The target is L-rhamnose mutarotase from Streptomycetaceae, an enzyme that interconverts the α and β forms of L-rhamnose. The site combines helical surface, a few strand residues and a looping stretch near the C-terminus, and the binder is an antibody Fv.

Target sequence: MRVALHTKVRADRVAEYEAAHREVPEELTAAIRAAGVTEWTIWRSGTDLFHLLDVADYPAMIAELEKLPVNTAWQARMAGLLDVAHDYSADGADASLPVVWEL

Starting Fv: VH: QVQLVESGGGVVQPGRSLRLSCAASGFEVSENIMHWVRQAPGKGLEWVAVINPGGDETYSVDSVKGRFTISRDNSKNTLFLQMNSLRAEDTAVYYCAKELFFMINGGRLTVWGQGTTVTVSS VL: QSVLTQPPSVSAAPGQKVTISCSGSSSVSGSASVSWYQQLPGTAPKLLIYDNKWRYSGIPDRFSGSKSGTSTTLGITGLQTGDEADYYCGTKLPSNEVNVFGGGTKLTVL

Predicted structure:
Amino acid sequence: MRVALHTKVRADRVAEYEAAHREVPEELTAAIRAAGVTEWTIWRSGTDLFHLLDVADYPAMIAELEKLPVNTAWQARMAGLLDVAHDYSADGADASLPVVWEL
Amino acid sequence: QVQLVESGGGVVQPGRSLRLSCAASGFEVSENIMHWVRQAPGKGLEWVAVINPGGDETYSVDSVKGRFTISRDNSKNTLFLQMNSLRAEDTAVYYCAKELFFMINGGRLTVWGQGTTVTVSS
Amino acid sequence: QSVLTQPPSVSAAPGQKVTISCSGSSSVSGSASVSWYQQLPGTAPKLLIYDNKWRYSGIPDRFSGSKSGTSTTLGITGLQTGDEADYYCGTKLPSNEVNVFGGGTKLTVL
């Protein structure tokens, strides 16, 4: 299944966010693949981040990763870089994006 | 085994203070978004406060601002709620809860403690 | 008035299906990521559904969530007497990091 997400990076943390993703821990990427993720791409436009995941079972992936210390540490690091207080309603946002059309 | 255990509730007079504790096991409080939620007798759930990872970003419901402070001691893996100037309307069961943060900060409360009872009566 | 509106009660017989609605103001209900909680008598709440539709780990598939327009719905099929509880929807408001719950729905299984 495909899952699309919209998140935001803090304006003063863009460079740090990109640097972090150049060196994602191998233990984490191995765990992501083991959780059934075949593709995960993140695009940035200004402070906006767009994710597309191709994953066998999204809630099963969440349940598997939620238990892993390497993921918990990564998510805590991301929570410090992301604009978690952003008002997504102004962007028409549910951070989990609905499908409008598929070919 | 992920668990939360609240303590520190009791019966107090209006205007007094209490400090609630929430001991966490199976995960690090320092790496998680943590909440307090209360429930007055026979009433629904009311969110009270949140503390984000990093320890200095906190938010609370307007009715407790200036009176309640959420905090944590990462060395003890413990969350706190300092409650000052207590009022009868603060009478409730107080729950601590862990949020599921995975990319989205959606207020998804996955782990709850059993609650501790605070009664404010004259 | 609650930001999230739920019916105060619903009832159905064992084996039947019930739905519980959750609706908010246009800025919340149209864009919100809604979670559903079950509170059995005398117990702490338990997460059932997150992000409108995903079942949390260990939740049976007779519990489901959906969103249509500005309304989010919890569905329960194959009702059991053990499903008699209070059910809450909850979300994070888009501004100021405030969380809110609906007023709750009492499910009676007759």

All structures here are modelled, and every effect on binding comes from a calculation on the interface rather than from an experiment. H: and L: mark heavy- and light-chain residues, numbered sequentially along each chain, while target residues have no prefix. Each design is compared with the working design, the best so far, which at first is the starting Fv.

The first design is L:Ser33→His, at a CDR-L1 serine with no consistent target contact. Predicted binding is essentially unchanged, so the serine stays. Histidine reaches Asp94 and Ala95, while H:Glu31 loses touch with Thr72. A new contact does not necessarily improve the interface as a whole.

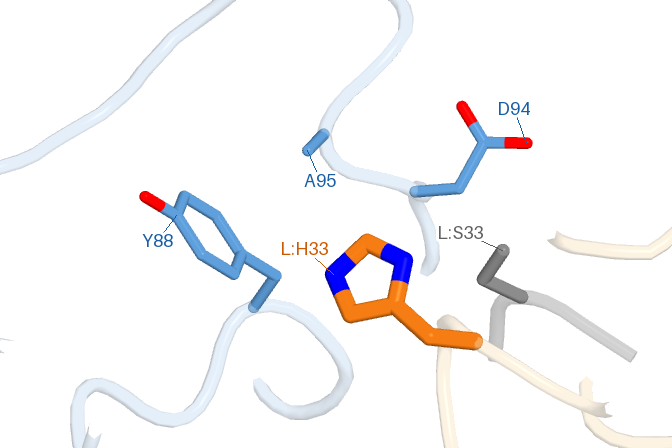
L:Ser33→His beside Tyr88, Asp94 and Ala95, with the old side chain gray, the new one orange and target residues blue. Each close-up shows one of several predicted models, with close polar atoms joined by dashes; the text goes by what most predictions agree on, which may be fewer bonds.

L:Ser57→Thr adds a methyl group to a CDR-L2 serine that only grazes Ala63. The mutation is predicted to be neutral and is not kept. Threonine remains just as peripheral, and a hydrogen bond that appears between H:Thr110 and Glu66 brings no clear benefit.

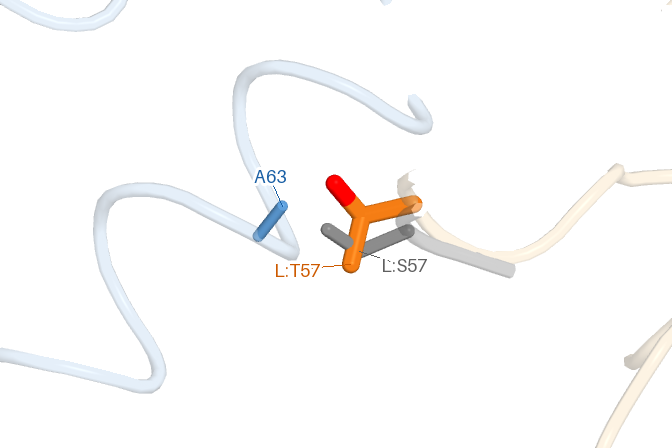
L:Ser57→Thr next to Ala63.

L:Arg55→Lys exchanges one positive side chain for another in CDR-L2, where the arginine brushes Pro59. There is no appreciable predicted change, and arginine remains. Lysine makes the same faint contact and seems an adequate substitute, although H:Glu31 comes away from Thr72 and Ala76.

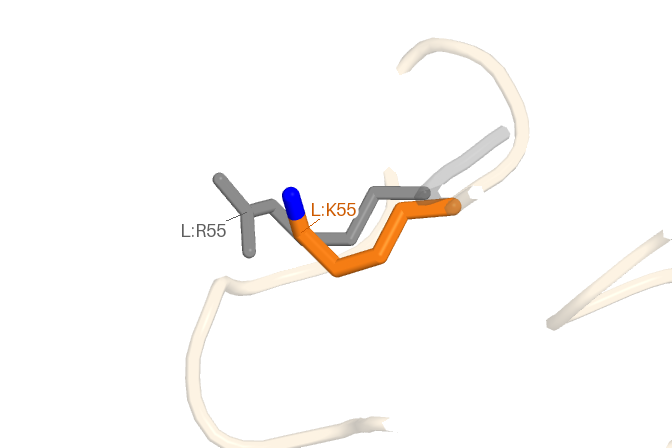
L:Arg55→Lys, with no target residue near enough to show.

L:Ser31→Glu puts an acid in place of a CDR-L1 serine that rests against Ser89. The complex is predicted to be about as stable as before, so the starting Fv stands. Glutamate lies against Ala93 instead, apparently an even trade.

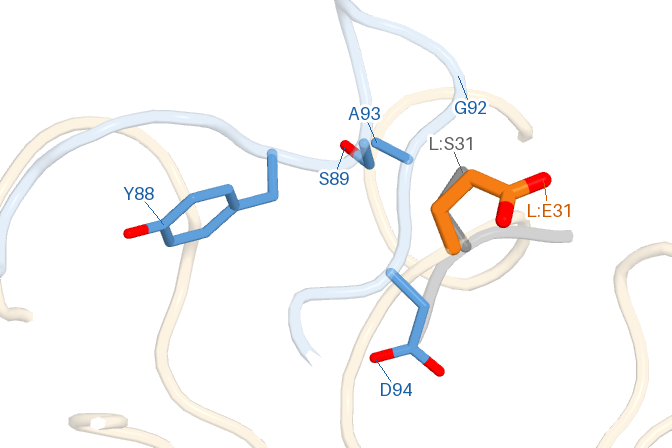
L:Ser31→Glu among Tyr88, Ser89, Gly92, Ala93 and Asp94.

L:Ser95→Gly removes a CDR-L3 side chain in marginal contact with Asp87. This is predicted to stabilize the complex, and it becomes the working design. The glycine backbone hydrogen-bonds to the backbone of Ala85. Elsewhere, H:Thr110 gains a hydrogen bond to Glu66 and H:Glu31 loses Thr72. Glycine allows backbone angles that other residues disfavor, which may let this loop settle against the target's main chain.

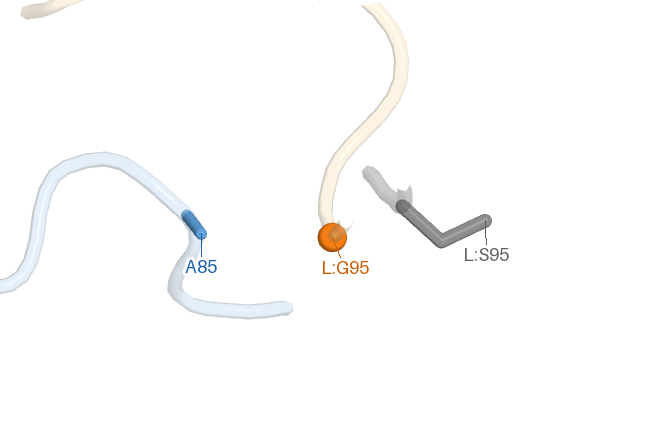
L:Ser95→Gly near Ala85, with the previous binder superimposed on the new pose.

L:Gly95→Arg places a long, charged side chain on the residue now bonded to Ala85. The result is a predicted loss, and glycine is retained. Arginine only skims Ala85, without the backbone bond, and a new salt bridge from L:Lys67 to Asp94 does not compensate. Close main-chain approach is probably what matters here.

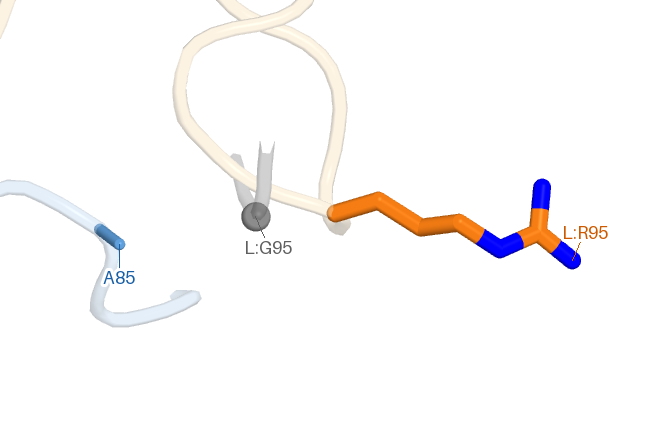
L:Gly95→Arg beside Ala85.

L:Ser26→Tyr/L:Gly30→Arg changes CDR-L1 twice. The serine has no lasting target contact, while the glycine shares a backbone hydrogen bond with Tyr88. The pair is predicted to destabilize the complex and is dropped. Tyrosine finds no steady partner, and arginine exchanges the backbone bond for a glancing contact with Asp94. Losing the glycine is the likelier cause, though neither mutation is tested alone.

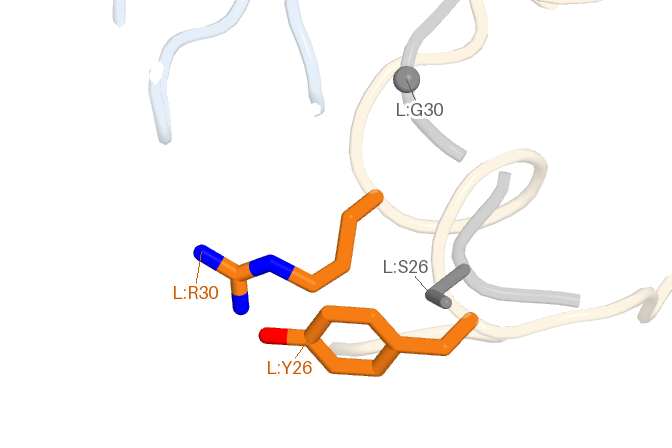
L:Ser26→Tyr/L:Gly30→Arg, with the previous binder overlaid on the new pose and no target residue close enough to draw.

H:Met103→Leu/L:Asn96→Ser alters both CDR3 loops. The methionine sits against Leu5 and Trp40 and hydrogen-bonds through its backbone to Gln75, while the asparagine has no regular partner. Predicted binding holds level, and neither mutation is adopted. Leucine keeps Trp40 and the Gln75 bond but trades Leu5 for His51. The serine grazes Ala85, and L:Lys92 gains a hydrogen bond to the Val84 backbone. The patch around Trp40 seems to accept either hydrophobic side chain.

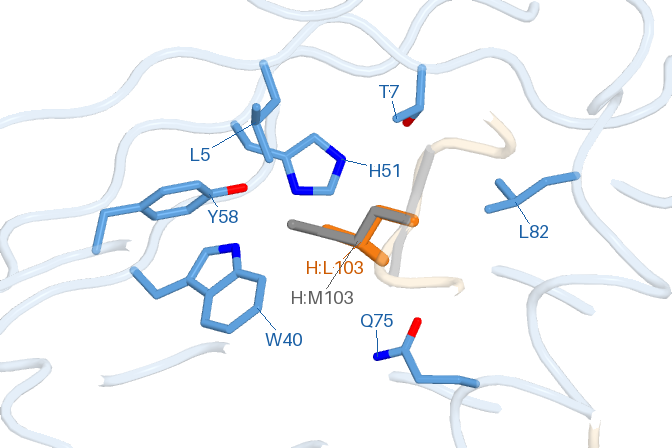
H:Met103→Leu with surrounding residues including Leu5, Trp40, His51 and Gln75.

L:Ser33→Leu/L:Glu97→Leu replaces a serine that lacks steady contacts and a CDR-L3 glutamate at the fringe of Val84 and Ala85. Together they give a predicted gain, and both enter the working design. L:Leu33 still has no steady partner and L:Leu97 only brushes Val84, though L:Ser31 now meets Tyr88. These contacts explain little. Removing a charge beside nonpolar residues could help, as could subtle loop reshaping, but the credit belongs to the pair.

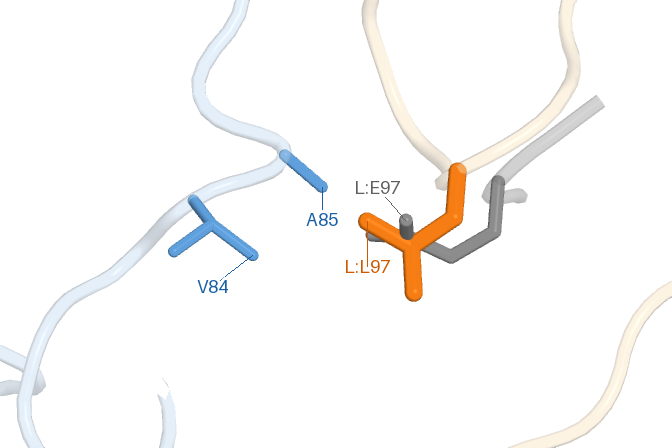
L:Glu97→Leu next to Val84 and Ala85.

L:Arg55→Ala shortens the arginine at the edge of Pro59. A predicted loss follows, so arginine stays. Alanine keeps the faint contact, but L:Trp54 loses Met1 and the salt bridge from H:Lys98 to Glu66 disappears. Since lysine is tolerated, a long or positive side chain may support this region indirectly.

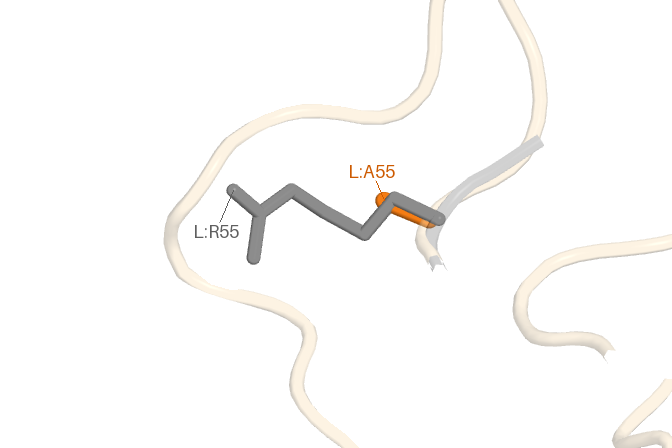
L:Arg55→Ala, with no target residue within drawing range.

L:Trp54→Phe/L:Asn96→Val changes a CDR-L2 tryptophan lying across Met1, Tyr58 and Pro59, plus an asparagine lightly touching Ala85. The combination is predicted to destabilize the complex and is set aside. Phenylalanine holds Tyr58 and Pro59 but misses Met1, and valine stays marginal. H:Asn105 loses Val84 and L:Pro94 loses Asp87, while H:Pro53 gains Ala79 and L:Leu97 gains Ala85. The smaller ring may cover the patch less well, although valine could share the blame.

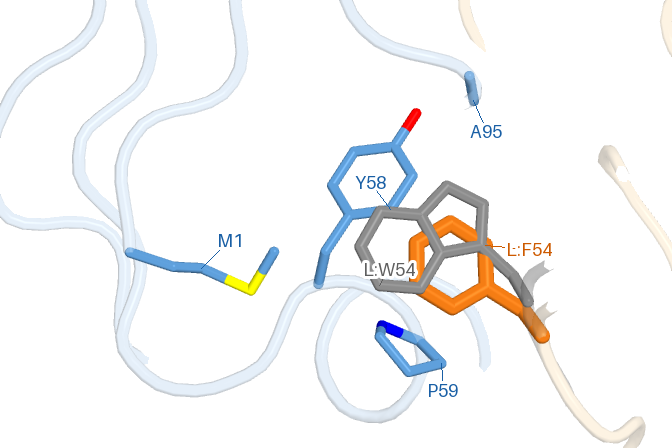
L:Trp54→Phe with Met1, Tyr58, Pro59 and Ala95.

L:Gly95→Arg comes up again, now alongside the two light-chain leucines, with the glycine still bonded to Ala85. It gives a predicted loss here too and is not kept. This time arginine leans on Asp87, but the backbone bond is gone, as is the H:Lys98 salt bridge. The same result in two backgrounds strengthens the case for glycine.

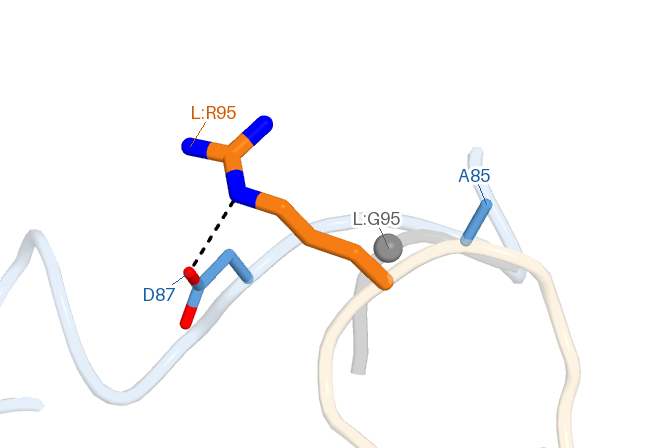
L:Gly95→Arg near Ala85 and Asp87.

H:Glu31→Leu/L:Asn96→Thr replaces a CDR-H1 glutamate resting on Ala73 and the asparagine bordering Ala85. The predicted effect is neutral, leaving the working design as it is. Leucine contacts Thr72 and Ala76, and threonine pairs backbone to backbone with Ala85. H:Pro53 picks up Ala79 and L:Leu97 picks up Ala85, but H:Asn105 loses its hydrogen bond to Val84. These changes may simply offset one another.

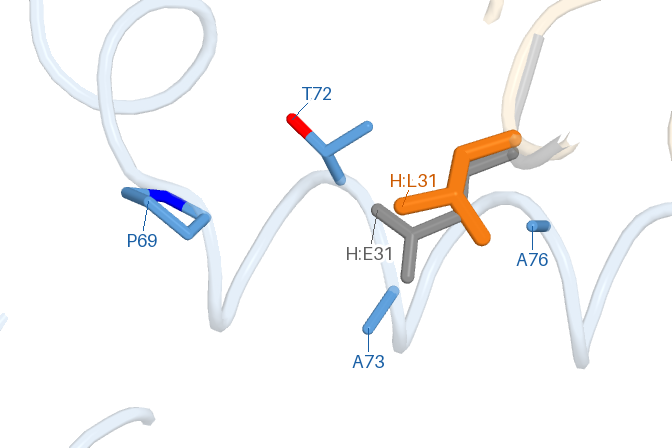
H:Glu31→Leu beside Pro69, Thr72, Ala73 and Ala76.

H:Phe101→Arg swaps out a CDR-H3 ring nestled among Gln75, Ala79, Leu82 and Val84. The predicted loss is large, and phenylalanine stays. The Fv can no longer be placed reliably on the target, so no new contacts can be described. A charged group is probably costly to bury in this mostly nonpolar spot.

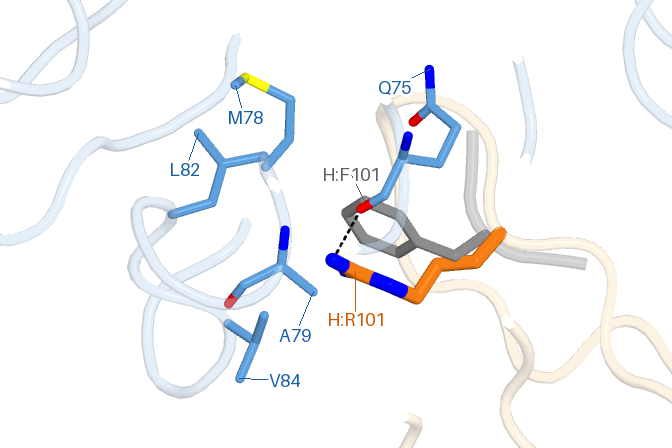
H:Phe101→Arg among Gln75, Met78, Ala79, Leu82 and Val84.

L:Tyr50→Val changes a framework tyrosine in slight contact with Pro59 and Ile62. It is predicted to destabilize the complex severely and is discarded. Again the model gives no trustworthy binding arrangement. Such light contacts do not explain the effect, so the ring may be bracing the neighboring binding loops.

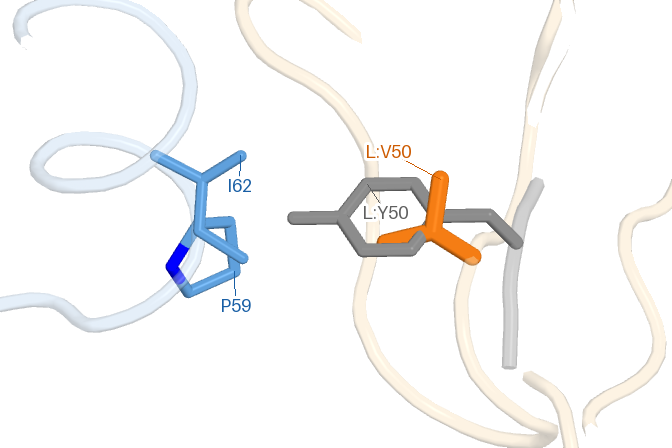
L:Tyr50→Val near Pro59 and Ile62.

L:Trp54→Ala removes the ring system covering Met1, Tyr58 and Pro59. This brings a large predicted loss, and tryptophan is retained. Alanine reaches only Pro59, and the Fv shifts. H:Phe102 loses Trp40, H:Glu31 loses Ala73, the H:Lys98 salt bridge breaks, and H:Glu57 approaches the like-charged Asp83. A new salt bridge from H:Asp56 to Arg10 and a backbone hydrogen bond from H:Asn105 to Asp87 do not make up for it. The broad ring likely helps fix the orientation of the whole Fv.

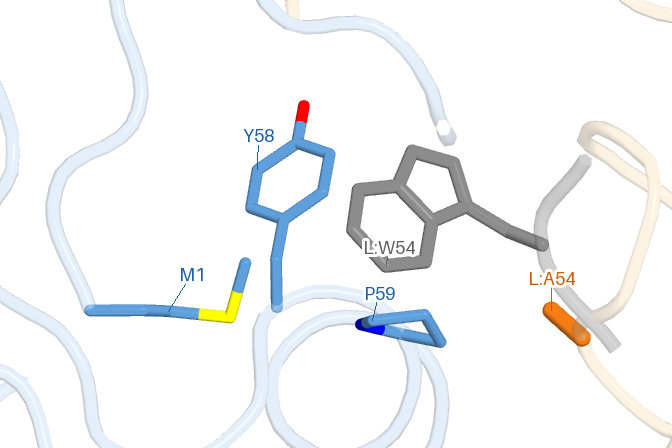
L:Trp54→Ala beside Met1, Tyr58 and Pro59.

H:Ile33→Phe enlarges a CDR-H1 residue that has no persistent target contact. The predicted gain is large, and this becomes the working design. Phenylalanine reaches Ala79, as H:Pro53 now does, while L:Asn96 forms a backbone bond with Ala85 and L:Leu97 settles against that same residue. The ring plausibly fills space that isoleucine leaves open. The gain comes despite losing the H:Lys98 salt bridge and the H:Asn105 contacts with Val84, which suggests that neither is essential.

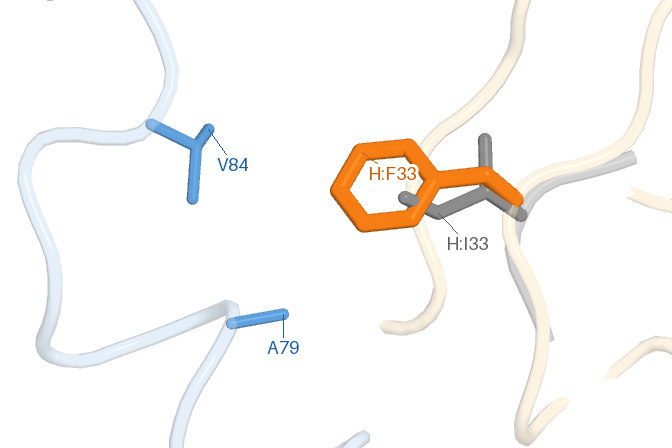
H:Ile33→Phe with Ala79 and Val84.

H:Glu57→Tyr/L:Pro94→Lys replaces a CDR-H2 glutamate salt-bridged to Arg10 and a CDR-L3 proline lying against Asp87. The outcome is a predicted loss, and neither is carried forward. Tyrosine finds no steady contact. Lysine still meets Asp87, but L:Asn96 loses its backbone bond to Ala85. The missing charge pair, a looser loop without proline, or both could be responsible.

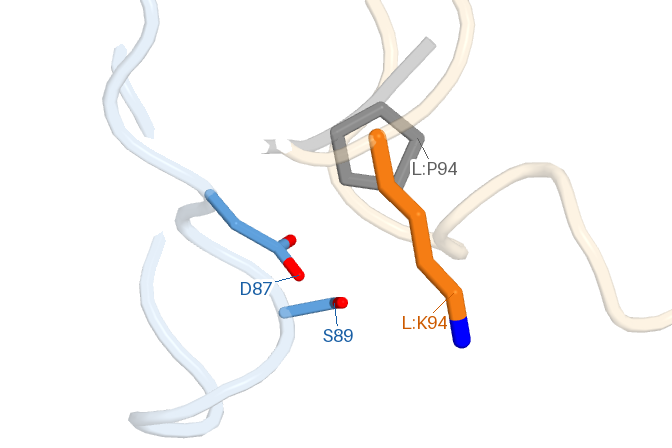
L:Pro94→Lys near Asp87 and Ser89.

The best design overall is H:Ile33→Phe/L:Ser33→Leu/L:Ser95→Gly/L:Glu97→Leu, with a large predicted gain over the start and a confidently modelled interface.

Final Fv: VH: QVQLVESGGGVVQPGRSLRLSCAASGFEVSENFMHWVRQAPGKGLEWVAVINPGGDETYSVDSVKGRFTISRDNSKNTLFLQMNSLRAEDTAVYYCAKELFFMINGGRLTVWGQGTTVTVSS VL: QSVLTQPPSVSAAPGQKVTISCSGSSSVSGSALVSWYQQLPGTAPKLLIYDNKWRYSGIPDRFSGSKSGTSTTLGITGLQTGDEADYYCGTKLPGNLVNVFGGGTKLTVL

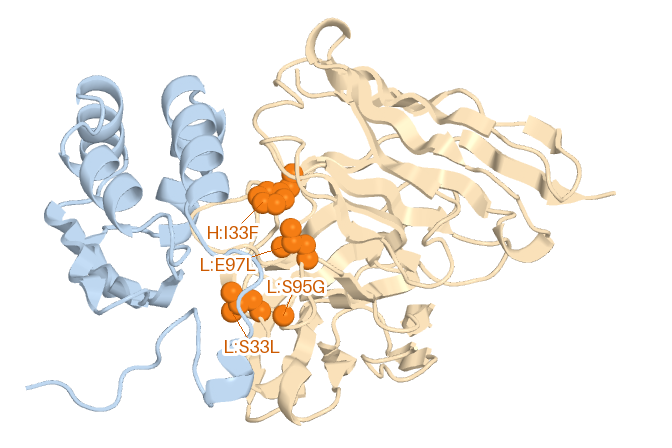
The whole final complex, with the target pale blue, the binder pale orange and side chains that differ from the start as orange spheres.

For this target, the predictions favor a hydrophobic CDR-H3 at the center. H:Phe101 meets Gln75, Ala79 and Val84, and H:Phe102 sits among Trp40, Met61, Ile62 and Leu65, with H:Leu100 and H:Ile104 adding nonpolar contact. Either methionine or leucine appears to suit H:103. Around that core, large aromatics are favored: phenylalanine at H:33 against Ala79, tryptophan at L:54 across Met1, Tyr58 and Pro59, and the framework tyrosine at L:50.

Near Val84 and Ala85, the predictions favor backbone pairing, with glycine at L:95. The leucines at L:33 and L:97 are supported only as a pair. Arginine or lysine suits L:55, and paired mutations give more tentative reasons to keep L:Gly30, L:Pro94 and the H:Glu57 salt bridge to Arg10. The changes to avoid are arginine at H:101 or L:95 and small side chains at L:50, L:54 or L:55, even where the original residue makes little direct contact with the target.